Antibody swaps at the surface of ClpS

The target is ClpS, the adapter protein of the ATP-dependent Clp protease, from the Rhizobium/Agrobacterium group. The site combines helices and loops, and the binder is an antibody Fv.

Target sequence: MSDNETNLKPKLKIKPKLERPKLHKVILINDDYTPRDFVTLVLKAVFYMSEETGYRMMMTAHKLGTCVILVCAHDIAETKAKEATDLGKEAGFPLMFTTEPEE

Starting design: VH: QVQLVQSGPEVKKPGTSMKISCKASGFTFTKLAIQWVRQARGQRLEWIGWIYAKDGKTNYAQKFQERVTITRDMSTSTAYMELSSLRSEDTAVYYCAAYIPSEGDKYYWGQGTLVTVSS VL: DIQMTQSPSSLSASVGDRVTITCRASQSIYSLLNWYQQKPGRAPKLLIYAASRLQSGVPSRFSGSGSGTDFTLTISSLQPEDFATYYCQQYLSGRYTFGQGTKLEIK

The predicted pose of the binder on its target:
Amino acid sequence: MSDNETNLKPKLKIKPKLERPKLHKVILINDDYTPRDFVTLVLKAVFYMSEETGYRMMMTAHKLGTCVILVCAHDIAETKAKEATDLGKEAGFPLMFTTEPEE
Amino acid sequence: QVQLVQSGPEVKKPGTSMKISCKASGFTFTKLAIQWVRQARGQRLEWIGWIYAKDGKTNYAQKFQERVTITRDMSTSTAYMELSSLRSEDTAVYYCAAYIPSEGDKYYWGQGTLVTVSS
Amino acid sequence: DIQMTQSPSSLSASVGDRVTITCRASQSIYSLLNWYQQKPGRAPKLLIYAASRLQSGVPSRFSGSGSGTDFTLTISSLQPEDFATYYCQQYLSGRYTFGQGTKLEIK
Repeated sequence: MSDNETNLKPKLKIKPKLERPKLHKVILINDDYTPRDFVTLVLKAVFYMSEETGYRMMMTAHKLGTCVILVCAHDIAETKAKEATDLGKEAGFPLMFTTEPEE
Repeated sequence: QVQLVQSGPEVKKPGTSMKISCKASGFTFTKLAIQWVRQARGQRLEWIGWIYAKDGKTNYAQKFQERVTITRDMSTSTAYMELSSLRSEDTAVYYCAAYIPSEGDKYYWGQGTLVTVSS
Repeated sequence: DIQMTQSPSSLSASVGDRVTITCRASQSIYSLLNWYQQKPGRAPKLLIYAASRLQSGVPSRFSGSGSGTDFTLTISSLQPEDFATYYCQQYLSGRYTFGQGTKLEIK
């Protein structure tokens, strides 16, 4: 009699051929014109940071010139960087987020 | 300390243009965004536009887009605002102001320049 | 452009009163709002930024609150030197816009 646990023999495990995706940094570039609380707002809205974390990352970019915001897959990094940069453009500020490979 | 000093009052006839200056001191000029705001008697403050001192890029309010030109001179640390085709409705006090994020989001205002447009 | 509407247009109050001035934005500006005080013949003076943060050197009787579209400036105990016109101003957009102002008169 079959047992109640159908241990499905075809564990259809298609093991995709995983290449380790090259991760990319999203980098906030400091500028001298964009209001600091606008930068913090973008970090909260696009990167889902708390107020405190967003402020801290904005201040890191202010003090050091740049701040790494996120490390993720290439397509996600580019999407997020563009989204954040476009918020600045829409507002008329020179706000810039860029990407580069993590090496 | 940051100071913004504007040129003196002007009396102009309709149809002419005016150009007022705003000299900045006490801060690195290339780090300033200089904006222009006006206020007619009894009216609200009106934003006109701004200039990024480093590259000279400007942004104008739609109302003024066709008549205003904002420029700067890096050698004298001075911003200029020129308004053409003057009308009596342009009579106002014109202010320059600078926002400085690197000084804790500080705003500095010039003393204002009265421009009177009358025939 | 983002429209800023203040209420009331004018207000009379006595020394010691609690005064409240409101500002409404035509769309959400989150907390990107300044409050200014302007006395006759003078440039505006920043009182409050980020809707609720007190600018350095401004007396603690001034406070701001609100987010989104509705904002309030409060003076907890009115002083004679507070006779002025008060303006809100949004900075979500770099095309800044100001409210029409609230003239505060001391009775």

The target's helices contribute Arg36, Asp37, Phe38, Leu41, His62 and Ala91, and its loops contribute Asp32, Tyr33, Thr34, Pro35, Gly92, Phe93 and Pro94. Binder residues are marked HC (heavy chain) or LC (light chain), and unmarked residues belong to ClpS. Numbering runs sequentially along each chain. All structures and binding effects here are computed, not measured.

Step 1. In the variant with HC Y52L, LC Y30F and LC Y91T, the predicted interaction with the target is weakened. In the starting design, HC Tyr52 rests against Tyr33, LC Tyr30 meets Leu41, and LC Tyr91 covers Pro35 while hydrogen-bonding to Asp37. The variant cannot be placed reliably, and no single swap can be blamed.

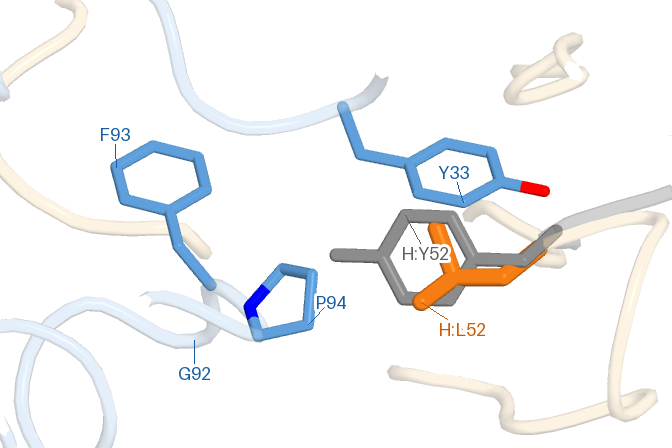
HC Y52L, with the old side chain gray, the new one orange, and target Tyr33, Gly92, Phe93 and Pro94 blue. Dashes in these pictures mark polar contacts in a single prediction; the description keeps to bonds found in a majority of the models.

Step 2. Relative to the starting design, HC Y52F, HC P101E and LC S93P make a poorer predicted binder. Beforehand, HC Tyr52 contacts Tyr33, HC Pro101 lies against Asp32 and Arg36, and LC Ser93 grazes Ala91 and Phe93. Removing one proline and adding another may reshape both CDR3 loops, but the new geometry is uncertain.

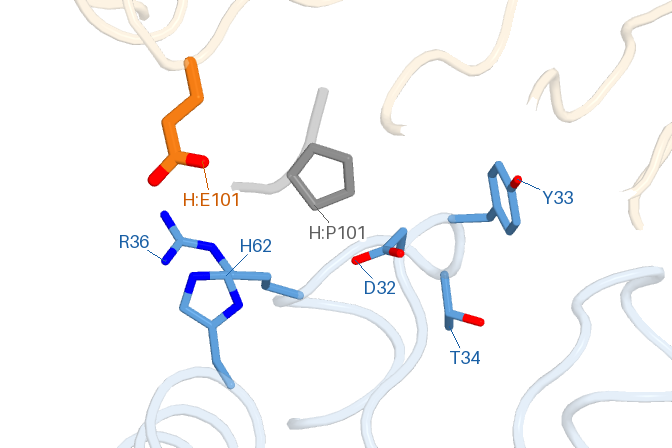
HC P101E, overlaid on the earlier design's pose, with target Asp32 and Arg36.

Step 3. Computed for LC G94S: much tighter binding. In CDR-L3, LC Gly94 offers only a backbone hydrogen bond to the backbone of Ala91. Serine keeps it, adds hydrogen bonds to the backbone of Ala91 and Gly92, and nestles against Gly92 and Phe93. A small hydroxyl side chain seems well suited to the backbone exposed where the target's helix becomes a loop. The swap is carried forward.

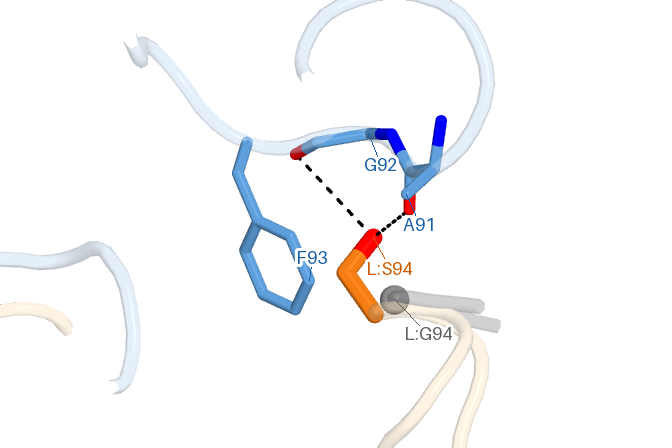
LC G94S with target Ala91, Gly92 and Phe93.

Step 4. LC Y91S is expected to lower affinity compared with the best design so far. The tyrosine lies against Pro35 and Asp37 and hydrogen-bonds to the latter, whereas serine only brushes Phe93. Elsewhere, HC Tyr52 loses Pro94 and HC Ser102 gains a backbone hydrogen bond to Arg36. Serine is probably too small to fill the ring's place.

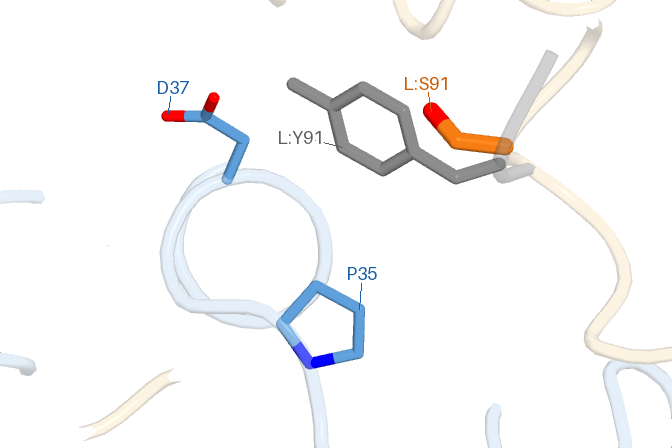
LC Y91S with target Pro35 and Asp37.

Step 5. In the LC L32Y variant, the modelled interaction is greatly weakened. LC Leu32, in CDR-L1, fits against Asp37, Phe38 and Leu41 on the target helix. The larger tyrosine may crowd this spot, although there is no dependable structure to confirm that.

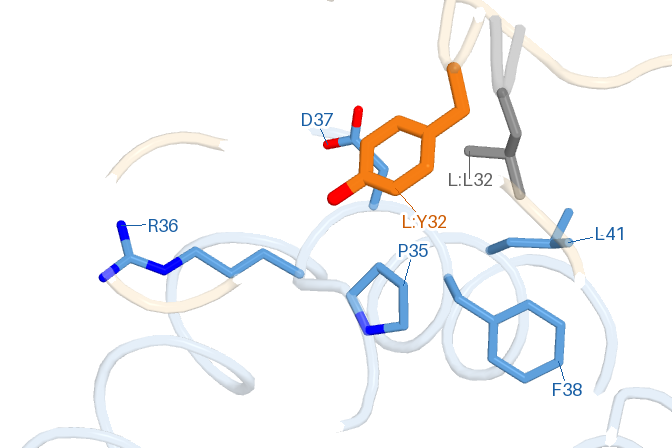
LC L32Y with target Asp37, Phe38 and Leu41.

Step 6. Relative to the best design so far, HC S102R, LC Y30T and LC S93G make a far poorer predicted binder. HC Ser102 only skims Arg36 and His62, as LC Ser93 does Ala91 and Phe93, while LC Tyr30 leans on Leu41. Losing that ring could cost hydrophobic contact, but the swaps come together and the variant's placement is unresolved.

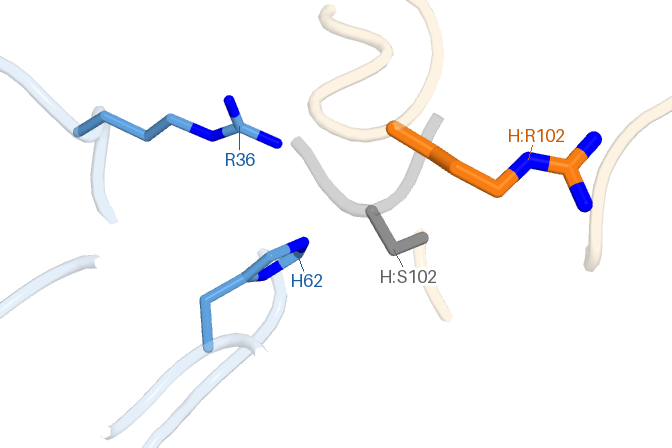
HC S102R with target Arg36 and His62.

Step 7. Computed for HC Y52R: tighter binding. This CDR-H2 tyrosine touches Tyr33 and Pro94, and the arginine keeps only Tyr33 in this model. Arginine's flat, charged end can pair well with an aromatic ring, though the contacts alone do not explain the gain. The swap is kept.

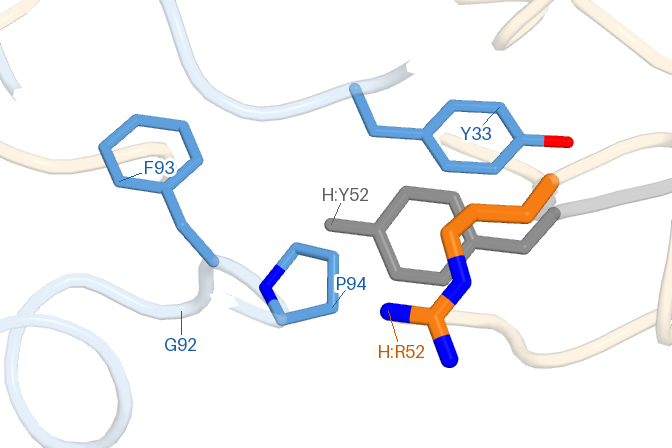
HC Y52R with target Tyr33 and Pro94.

Step 8. LC Y96R is expected to lower affinity. A glancing contact from CDR-L3 to Phe93 gives way to an equally faint one with Pro35, which leaves the loss unexplained.

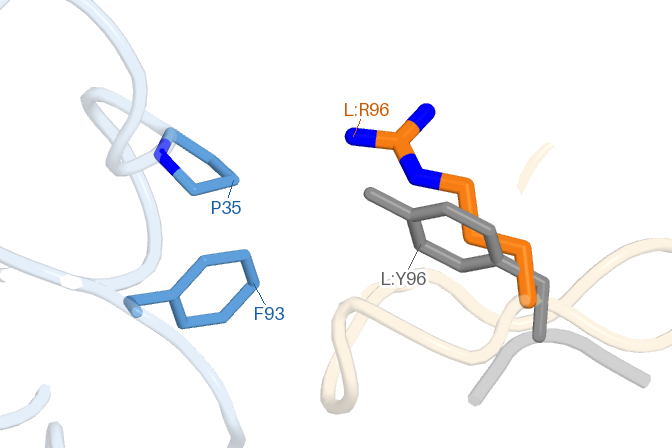
LC Y96R with target Pro35 and Phe93.

Step 9. In the variant with LC Y49F, LC Y91F and LC Y96M, the predicted interaction is strengthened. LC Phe91 still covers Pro35 and Asp37 without the tyrosine's hydrogen bond, suggesting that the ring matters more than the hydroxyl. Framework position LC 49 remains at the fringe of Asp37, and LC Met96 gives up the faint Phe93 contact with no lasting replacement. HC Ser102 gains a backbone hydrogen bond to Arg36, while HC Asp105 stops resting against that residue. All three swaps are carried forward, with none individually credited.

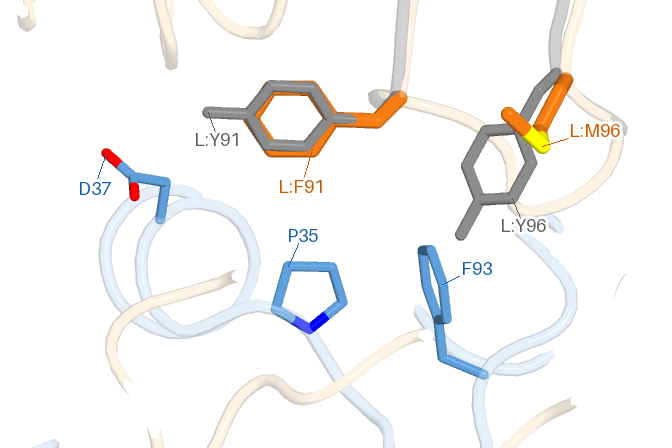
LC Y91F and LC Y96M with target Pro35, Asp37 and Phe93.

Step 10. Relative to the best design so far, HC K31R, HC L32E and LC S93T make a poorer predicted binder. In CDR-H1, HC Arg31 adds a salt bridge to the existing Asp32 contact, and HC Glu32 turns a faint Tyr33 contact into a backbone hydrogen bond. LC Thr93 settles onto Ala91. However, HC Pro101 loses Thr34, and the LC Ser94 side chain loses its hydrogen bond to Ala91. These losses may outweigh the additions.

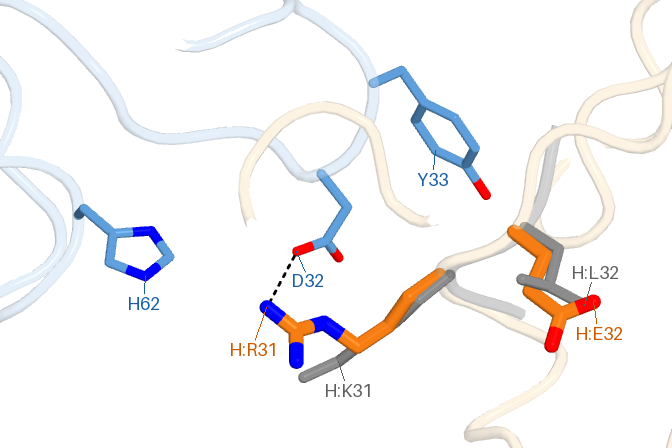
HC K31R and HC L32E with target Asp32, Tyr33 and His62.

Step 11. Computed for HC P101E, LC S93M and LC S94I: much weaker binding. HC Pro101 lies along Asp32, Tyr33 and Thr34 with a backbone hydrogen bond to Arg36; glutamate trades all this for packing and a salt bridge with Arg36. LC Met93 makes fuller contact with Ala91. LC Ile94 keeps the backbone bond and packing but cannot make serine's side-chain hydrogen bonds. Losing either the proline's fit or the hydroxyl could be costly.

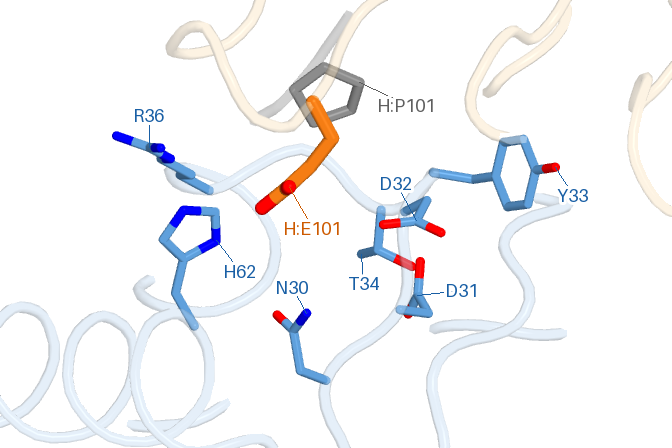
HC P101E with target Asp32, Tyr33, Thr34 and Arg36.

Step 12. HC D105S, LC L92I and LC S94A are expected to lower affinity sharply. HC Ser105 replaces a like-charge encounter with Asp37 by a backbone hydrogen bond. LC Ile92 meets Leu41 instead of Phe38, and LC Ala94 lacks the hydroxyl that reaches Ala91 and Gly92. Other contacts shift too: HC Tyr99 gains a hydrogen bond to the Tyr33 backbone, HC Pro101 loses Thr34, and LC Phe91 loses Asp37. The CDR-L3 losses plausibly exceed any benefit from easing charge repulsion.

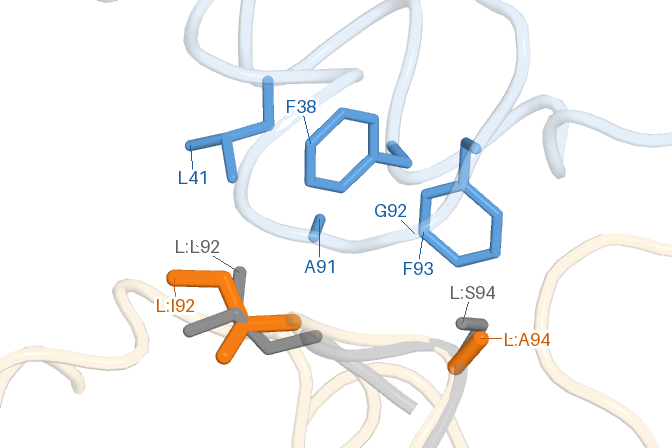
LC S94A and LC L92I with target Phe38, Leu41, Ala91, Gly92 and Phe93.

Step 13. In the HC A53R variant, the modelled interaction is greatly weakened. Both residues at this CDR-H2 position hardly reach Tyr33. Yet HC Pro101 loses Thr34 and HC Ser102 loses its backbone hydrogen bond to Arg36, so the bulky arginine may act indirectly by changing how CDR-H3 sits.

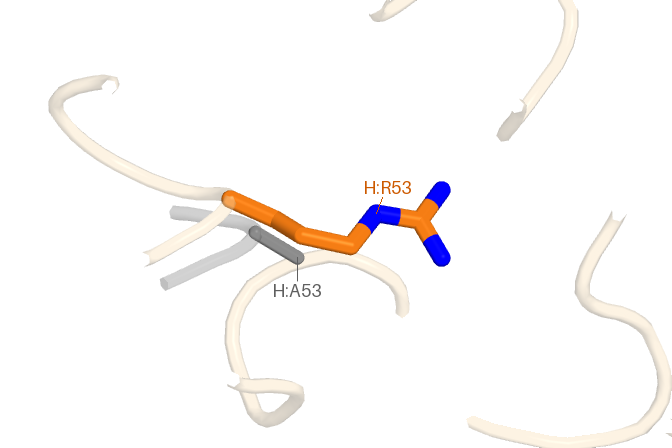
HC A53R, with no target residue near enough to be drawn.

Step 14. Relative to the best design so far, HC G104S makes a poorer predicted binder. The CDR-H3 glycine just brushes Arg36, and serine has no persistent target contact. So small a change explains little; the loop may need glycine's backbone freedom.

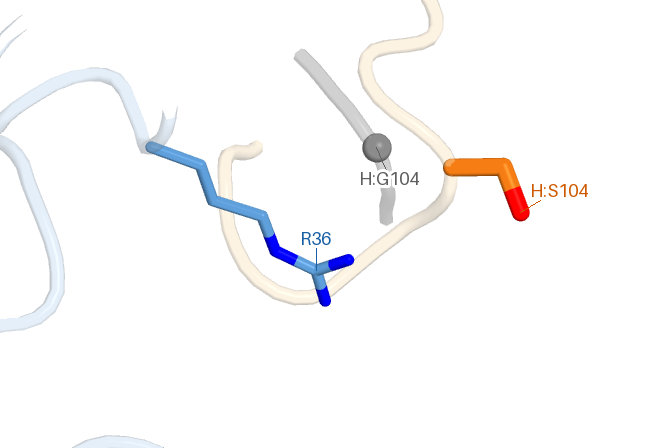
HC G104S with target Arg36.

Step 15. Computed for HC G104Y, LC F91I and LC S93Y: much weaker binding. Large rings replace small residues on the margins of Arg36 and of Ala91 and Phe93, while the ring covering Pro35 and Asp37 disappears. Crowding and lost packing are both possible, but no trustworthy arrangement emerges to distinguish them.

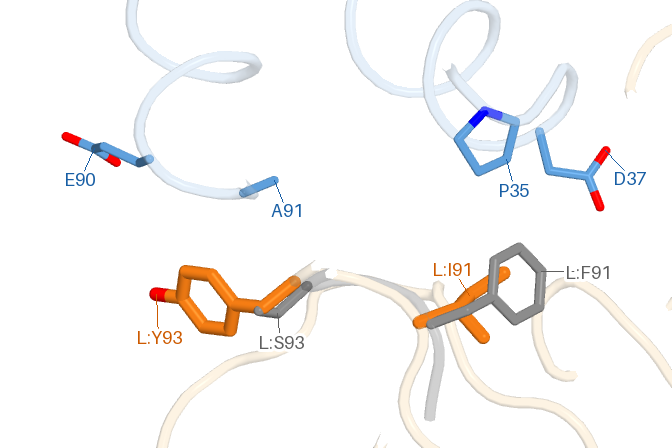
LC S93Y and LC F91I with target Pro35, Asp37, Glu90 and Ala91.

Step 16. HC G104K is expected to lower affinity. Like serine, lysine gives up glycine's slight touch on Arg36 and finds no stable partner. That such different side chains both fare worse suggests a need for glycine's flexibility or small size.

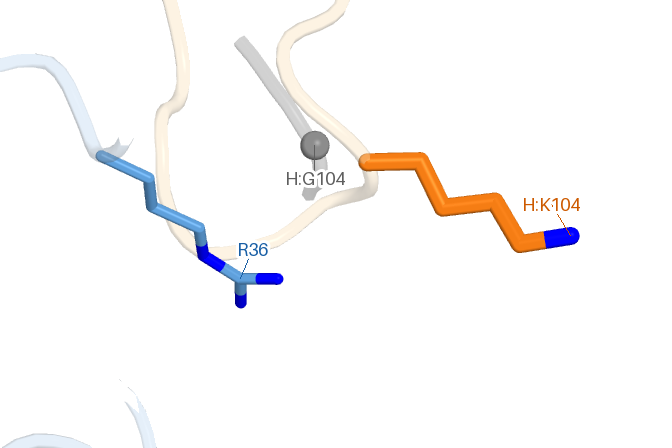
HC G104K with target Arg36.

The best design overall comes from step 9 and carries HC Y52R with LC Y49F, Y91F, G94S and Y96M. It is predicted to bind far better than the start, with a confidently modelled interface.

Final design: VH: QVQLVQSGPEVKKPGTSMKISCKASGFTFTKLAIQWVRQARGQRLEWIGWIRAKDGKTNYAQKFQERVTITRDMSTSTAYMELSSLRSEDTAVYYCAAYIPSEGDKYYWGQGTLVTVSS VL: DIQMTQSPSSLSASVGDRVTITCRASQSIYSLLNWYQQKPGRAPKLLIFAASRLQSGVPSRFSGSGSGTDFTLTISSLQPEDFATYYCQQFLSSRMTFGQGTKLEIK

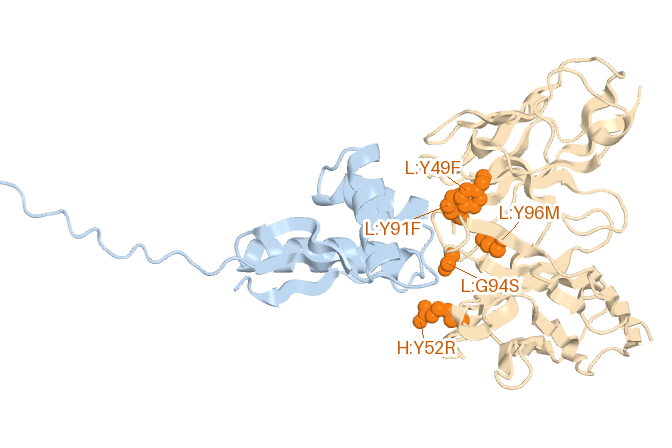
The final complex, with the target pale blue, the binder pale orange and side chains that differ from the start as orange spheres.

On the light chain, the predictions favor a small hydrogen-bonding residue at LC 94, where serine meets the backbone of Ala91 and Gly92 and gives the clearest gain. They favor an aromatic ring at LC 91 over Pro35 and Asp37, with no hydroxyl required. LC Tyr30, LC Leu32 and LC Leu92 supply hydrophobic cover for Phe38 and Leu41, and LC Arg53 forms a salt bridge with Asp37.

On the heavy chain, they favor arginine at HC 52, which meets both Tyr33 and Pro94 in the final model. They also favor leaving CDR-H3 intact, with HC Tyr99 on Pro35, HC Pro101 along Asp32 to Thr34, backbone hydrogen bonds to Arg36, and glycine at HC 104.

The predictions argue against tyrosine at LC 32, serine at LC 91, and arginine at HC 53 or LC 96. They also favor preserving close packing and hydrogen bonds to the target's backbone over trading them for new salt bridges.